Nanobody variants against Methanocaldococcus jannaschii thymidylate synthase

The target was thymidylate synthase from Methanocaldococcus jannaschii: MVLNINSFYKNCRGEFMRAVFIYHKNNQRMEKFYKNLLNEPDFCRICDDCYNCRGNWTFKNNVKNIVIEEVYEEFVDNPYDYLPELPEGDICIAQLHEDLLYELPLLLKEKGYKALIVPSETPHDLSLALRRDLKRVCSNYNIEFENPKPFCSLEKKEGNEYINKFIDYFKIGKPELEIEVENGLIKDVKVKISAPCGETYYIAKRLKGKAIDDLKEEIANAHHNYPCLASMEMDKELGDTILHKAGYIAFEVVEKALKK

The starting nanobody, numbered sequentially along its chain: EVKLVESGGGLVQPGGSLRLSCAASGFKFDRWSMGWYRQTPGKQRDLVADITRSGFHEYGDSVKGRFTISRDNTKNTVYLQMNSLKPEDTAVYYCAANMHMIPEGFDYWGQGTQVTVSS

In silico complex, binder last:
Amino acid sequence: MVLNINSFYKNCRGEFMRAVFIYHKNNQRMEKFYKNLLNEPDFCRICDDCYNCRGNWTFKNNVKNIVIEEVYEEFVDNPYDYLPELPEGDICIAQLHEDLLYELPLLLKEKGYKALIVPSETPHDLSLALRRDLKRVCSNYNIEFENPKPFCSLEKKEGNEYINKFIDYFKIGKPELEIEVENGLIKDVKVKISAPCGETYYIAKRLKGKAIDDLKEEIANAHHNYPCLASMEMDKELGDTILHKAGYIAFEVVEKALKK
Amino acid sequence: EVKLVESGGGLVQPGGSLRLSCAASGFKFDRWSMGWYRQTPGKQRDLVADITRSGFHEYGDSVKGRFTISRDNTKNTVYLQMNSLKPEDTAVYYCAANMHMIPEGFDYWGQGTQVTVSS
């Protein structure tokens, strides 16, 4: 294992960041987040005239996934019937049955992990009670914790050294774009940070050549045409659906990029 | 059948103390969050204190520093120690159970116990 962040040898040569995705079998949302970072040729199949708007890159040597069997019982009395020994890693991205999530921070501490991200793509992915408990337990272990709802709302925060590095290294989180405009038309769109589902590359493709004065419909159409992972179920905490929140993030990001 | 039974309410002078108890049955108590709420006539129920299954607690601003919530999973009981009581603490106090502390509601409520702080 690479030593913790206090290792002089690791810091002197530029860091490899290792992320571990742990989720239940058939969790298509979490699997897509993991596969987005692999960037294999068949990841995105939306366009008839694909010109590989995502480019040629991969994080296959930086990410691992752990697929856990489905939990059918309401409560798990022995979480270690499901949880394996964790590999070495820096950051864990997890979505699990709550009784397994309650145990996860201890395993992360024992293996020297520095951060835990639990994305919520549905209203049921993480309860408020468990979010409170995870935040406090992780803080007690000096593990950074975030529960982005949705995952594409994840942005840098003061005090989140390792999560900030995750965003910078993998170029995923709340999207960031650079837009070049010429004669009122979008000439080019550069993706600096993509949504973890990969949608931002598709939006960037759809915006190229469009007039800047009527983009709301174009962005909405792109968002609806992309297989976005977020739920259309009403989320009581948000007062809206998580899918709508993801759509508002996409609008905000484009607007911010146009103001530059 | 889920039951929440409050006890320990009563009449007390300002500056006094009371300890409320809530005995719970009919569910897996150690997997549930518990809370205390209070209500005066004509008003909505207000959070007094809550406690997660892991024992982490929060308090309403008006009681912070004076009240203490605790739980005993071996007795399936949640407690509210109320110190330095004031007349404005006069209310019906309800025990509540919420497995996940979801925003729209608690799954179960007790019948309530009256606390009256008066000279």

All structures and outcomes here were computed from predictions of the binding interface, and none was measured.

The first mutant combined M101W and P103W in the binder's CDR3 and was less likely to bind than the start, by the model. Neither design could be placed reliably on the target, so contacts could not explain why the two bulky rings fared worse. The start remained the incumbent.

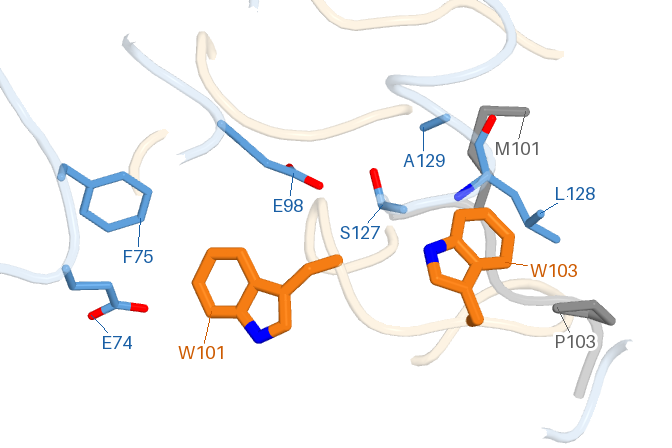
M101W and P103W, with the old binder laid onto the new pose, old side chains in gray, new ones in orange, and target residues including F75, E98 and L128 in blue. Only one of the repeated predictions is pictured each time, with dashes for its possible hydrogen bonds; the text follows the consensus of the predictions, so the two can differ.

Pairing W32F in CDR1 with R53W in CDR2 was also expected to reduce affinity. One substitution shrank an aromatic side chain and the other traded a positive charge for a large ring. The complex stayed too uncertain to interpret, and both were dropped.

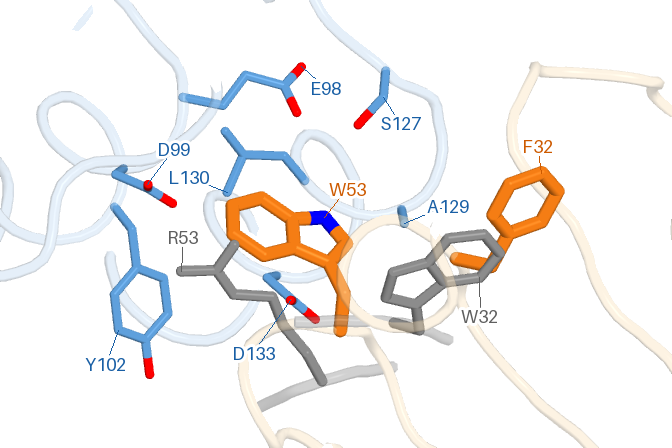
W32F and R53W, with target residues including E98, D99, Y102 and D133.

W32Y in CDR1 and H57N in CDR2 together were expected to enhance affinity, and this mutant became the incumbent. The nanobody now took a defined position, yet its Y32 made no consistent target contact and its N57 only grazed target R136. These contacts did not explain the gain, and neither substitution could be credited alone.

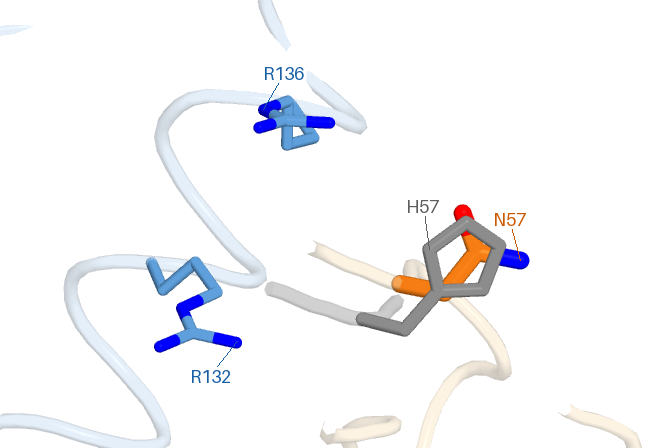
H57N, with target R132 and R136.

With M101I in CDR3, the model made binding less likely than for the incumbent. Methionine had rested against target L128, A129 and R132, whereas isoleucine found no lasting contact. Elsewhere, binder E58 lost its salt bridge to target R132 and binder H100 left target S127, although binder N57 and E58 gained contacts with target R136, and H100 a hydrogen bond to target E98. The long, flexible methionine probably reached a surface that the shorter, branched isoleucine could not, and it was retained.

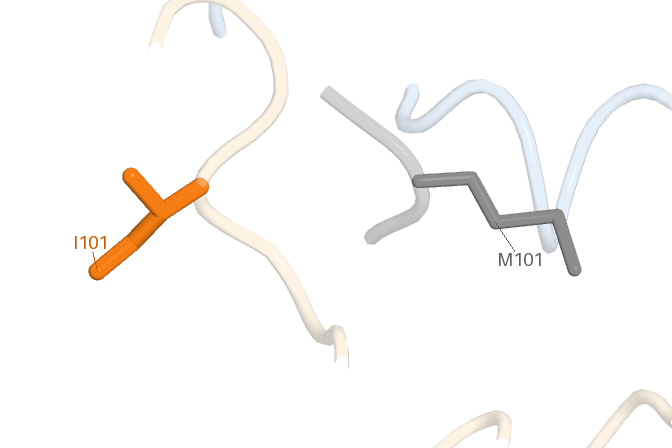
M101I, with the old binder laid onto the new pose and no target residue close enough to draw.

The next mutant, T52N with N57H in CDR2, was expected to reduce affinity sharply and was discarded. Binder T52 had lain against target R132 and D133 and hydrogen-bonded to D133, while binder N57 had brushed target R136. After the change, no dependable arrangement emerged. Disturbing the threonine's fit was a plausible cause, but the return of histidine could also have contributed.

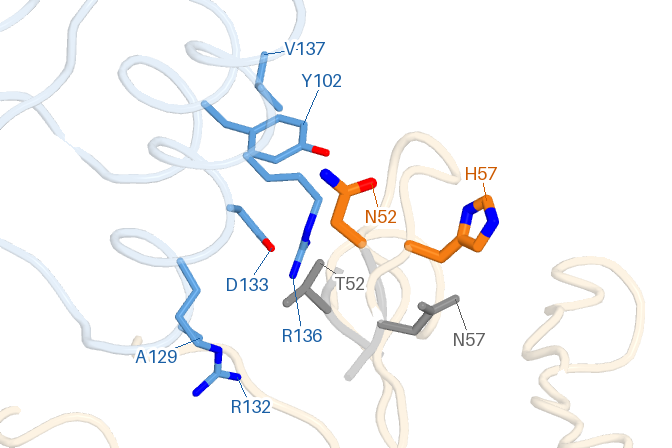
T52N and N57H, with target residues including A129, R132, D133 and R136.

K28F in CDR1 left the nanobody far less likely to bind, by the model. The lysine had leaned on target F75 and formed a salt bridge with target D77, and without it the placement became uncertain. Phenylalanine might suit an aromatic neighbour but cannot pair with a carboxylate, which suggested that the charge mattered. Lysine stayed.

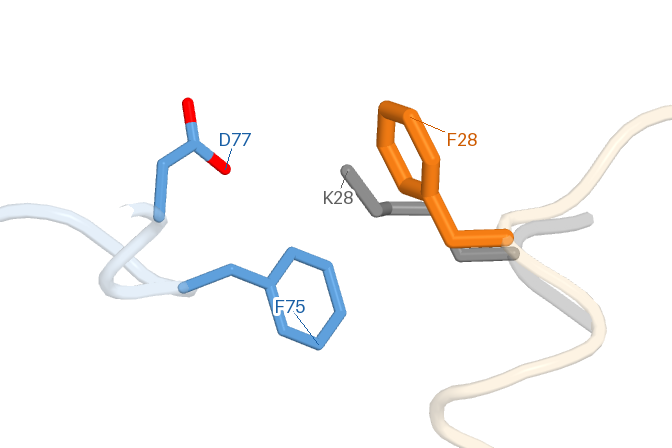
K28F, with target F75 and D77.

For N57H with E58M, both in CDR2, a large reduction in affinity was expected. Binder E58 had formed salt bridges with target R132 and R136, and the mutant had no well-defined position. A neutral methionine could not balance those arginines, a likely cost, though its effect was not separated from that of N57H. Neither was kept.

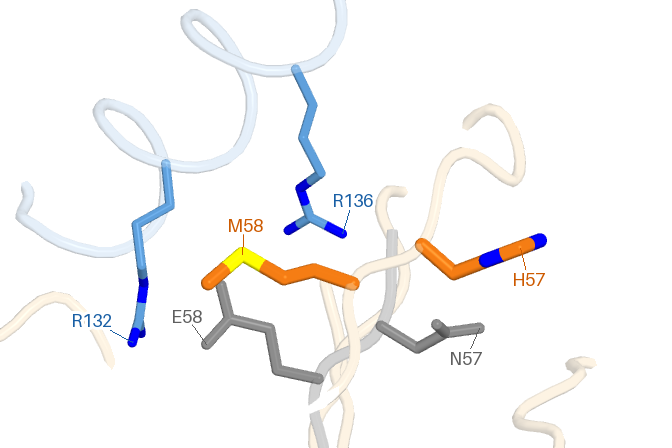
N57H and E58M, with target R132 and R136.

S54N in CDR2 made binding less likely in the model, so the incumbent stood. Serine had sat against target D133, hydrogen-bonding to it through both backbone and side chain. With asparagine the interface could not be resolved, perhaps because the larger amide did not fit so near the target.

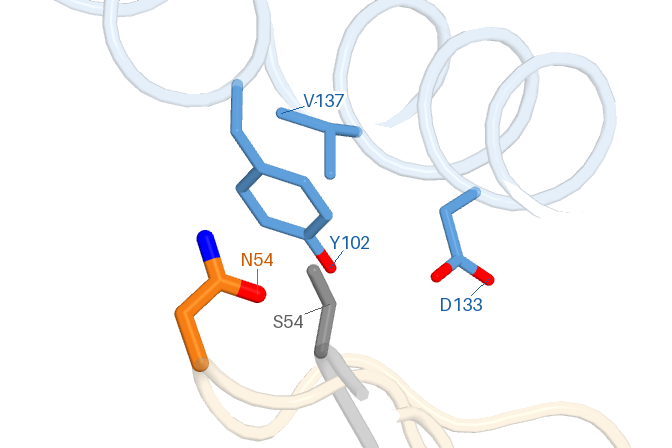
S54N, with target Y102, D133 and V137.

At the same position, S54G was expected to enhance affinity greatly and was carried forward. Glycine gave up the side-chain contacts with target D133 but kept the backbone hydrogen bond. Meanwhile, binder R31 exchanged a salt bridge with target D77 for a hydrogen bond to the backbone of target V76. The contacts alone did not account for so large a gain. Glycine may have relieved crowding or allowed a backbone turn that other residues adopt less easily.

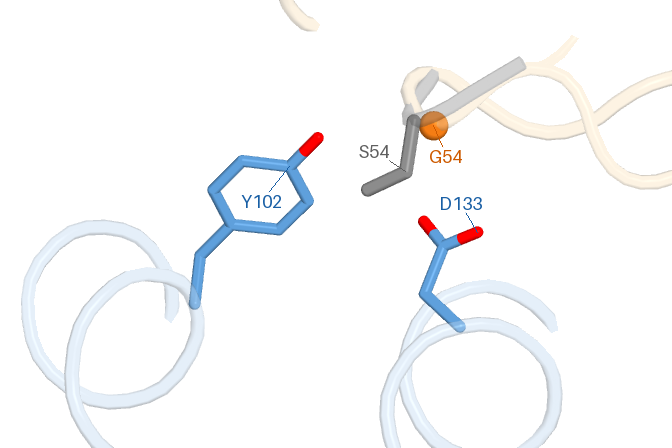
S54G, with target Y102 and D133.

By the model, the CDR2 mutant T52H was far less likely to bind than the new incumbent, and it was set aside. Threonine's fit against target R132 and D133, with its hydrogen bond to D133, gave way to an uncertain complex. This result and the earlier mutant containing T52N were both consistent with a tight site suited to a small hydroxyl-bearing residue.

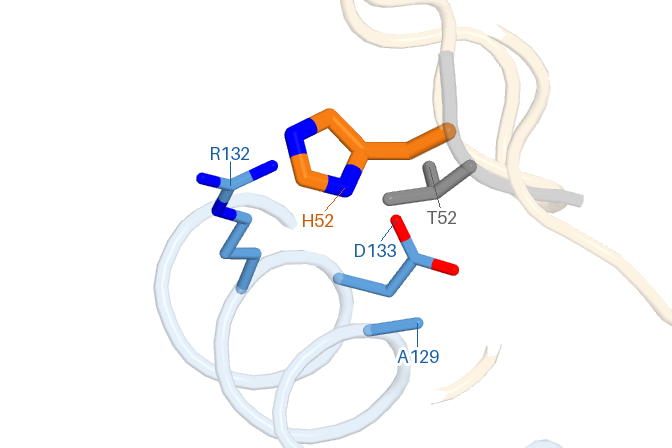
T52H, with target A129, R132 and D133.

M99Y in CDR3 left expected affinity essentially unchanged. Tyrosine lay against target F75 as methionine had, and binder R31 regained its salt bridge with target D77. Either a flexible nonpolar chain or a ring apparently served here, and the incumbent kept methionine.

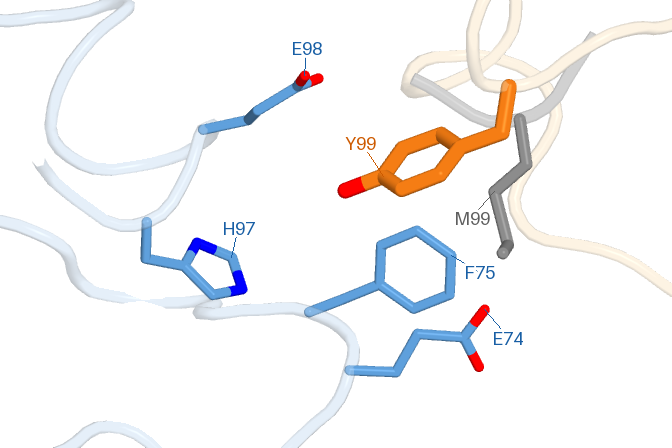
M99Y, with target E74, F75, H97 and E98.

I102W, also in CDR3, made the nanobody more likely to bind, by the model, and joined the incumbent. Isoleucine had made no persistent target contact, whereas tryptophan spread across target H124, L126 and S127. Binder H100 also gained a hydrogen bond to target E98. The broad indole ring probably covered a stretch of target loop beyond the reach of isoleucine.

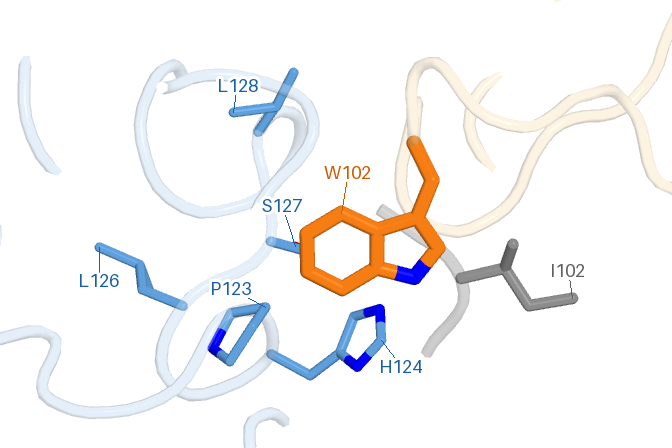
I102W, with the old binder laid onto the new pose and target residues including H124, L126 and S127.

E58W in CDR2 was expected to reduce affinity steeply and was not adopted. Glutamate had rested on target R132 and formed a salt bridge with it, while the tryptophan mutant could not be positioned with confidence. Like E58M, this substitution removed the negative charge, pointing to the ion pair as important, although added bulk may also have hurt.

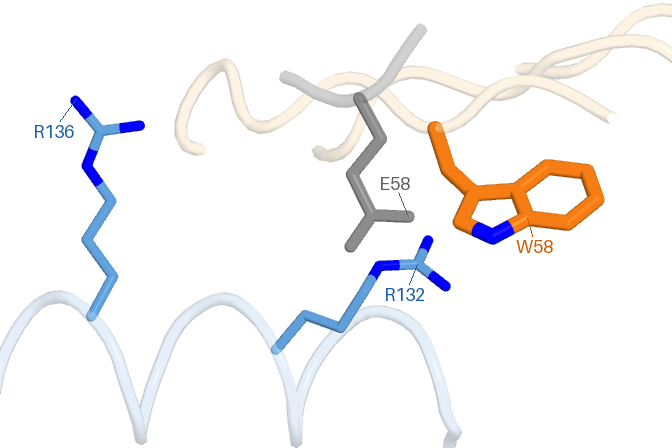
E58W, with target R132 and R136.

With G54F in CDR2, binding became far less likely in the model, and glycine stayed. The incumbent had a backbone hydrogen bond from this position to target D133, but the mutant gave no trustworthy interface. Glycine had outperformed serine, and asparagine and phenylalanine had each fallen behind, suggesting that this position had little room for a side chain.

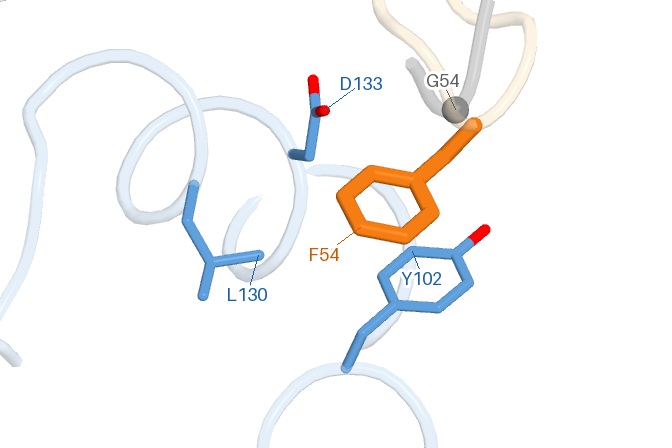
G54F, with target Y102, L130 and D133.

The best design overall carried W32Y, S54G, H57N and I102W. It had a confidently predicted interface and was far more likely to bind than the start, by the model.

Its sequence was: EVKLVESGGGLVQPGGSLRLSCAASGFKFDRYSMGWYRQTPGKQRDLVADITRGGFNEYGDSVKGRFTISRDNTKNTVYLQMNSLKPEDTAVYYCAANMHMWPEGFDYWGQGTQVTVSS

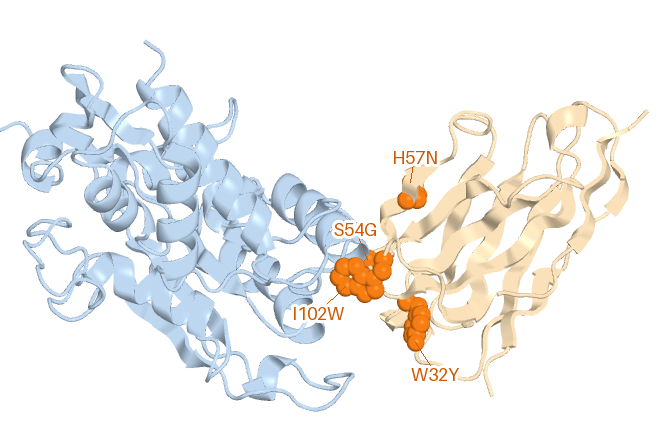
The whole final complex, with the target in pale blue, the binder in pale orange and the side chains that differ from the start as orange spheres.

For this target, the predictions favored a CDR2 fitted closely to the helix bearing target R132 and D133. The binder's acidic D50 and E58 paired with R132, its small T52 and the backbone of G54 hydrogen-bonded to D133, and its aromatic F56 covered target D133, R136 and V137. Positive binder residues met the target's other acids, K28 pairing with D77, and R31 and R53 with D99. Binder Y32 and N57 were favored as a pair, for reasons the contacts left unclear.

In CDR3, the predictions favored flexible M101 against target L128, A129 and R132, and broad W102 against target H124, L126 and S127. Binder H100 hydrogen-bonded to target E98 and, backbone to backbone, to target L128 and A129, while binder position 99 accepted methionine or tyrosine against target F75. The changes to avoid in the binder were replacing the charges at 28 or 58 with hydrophobic groups, adding bulk at 52 or 54, and shortening the reach of 101 with isoleucine.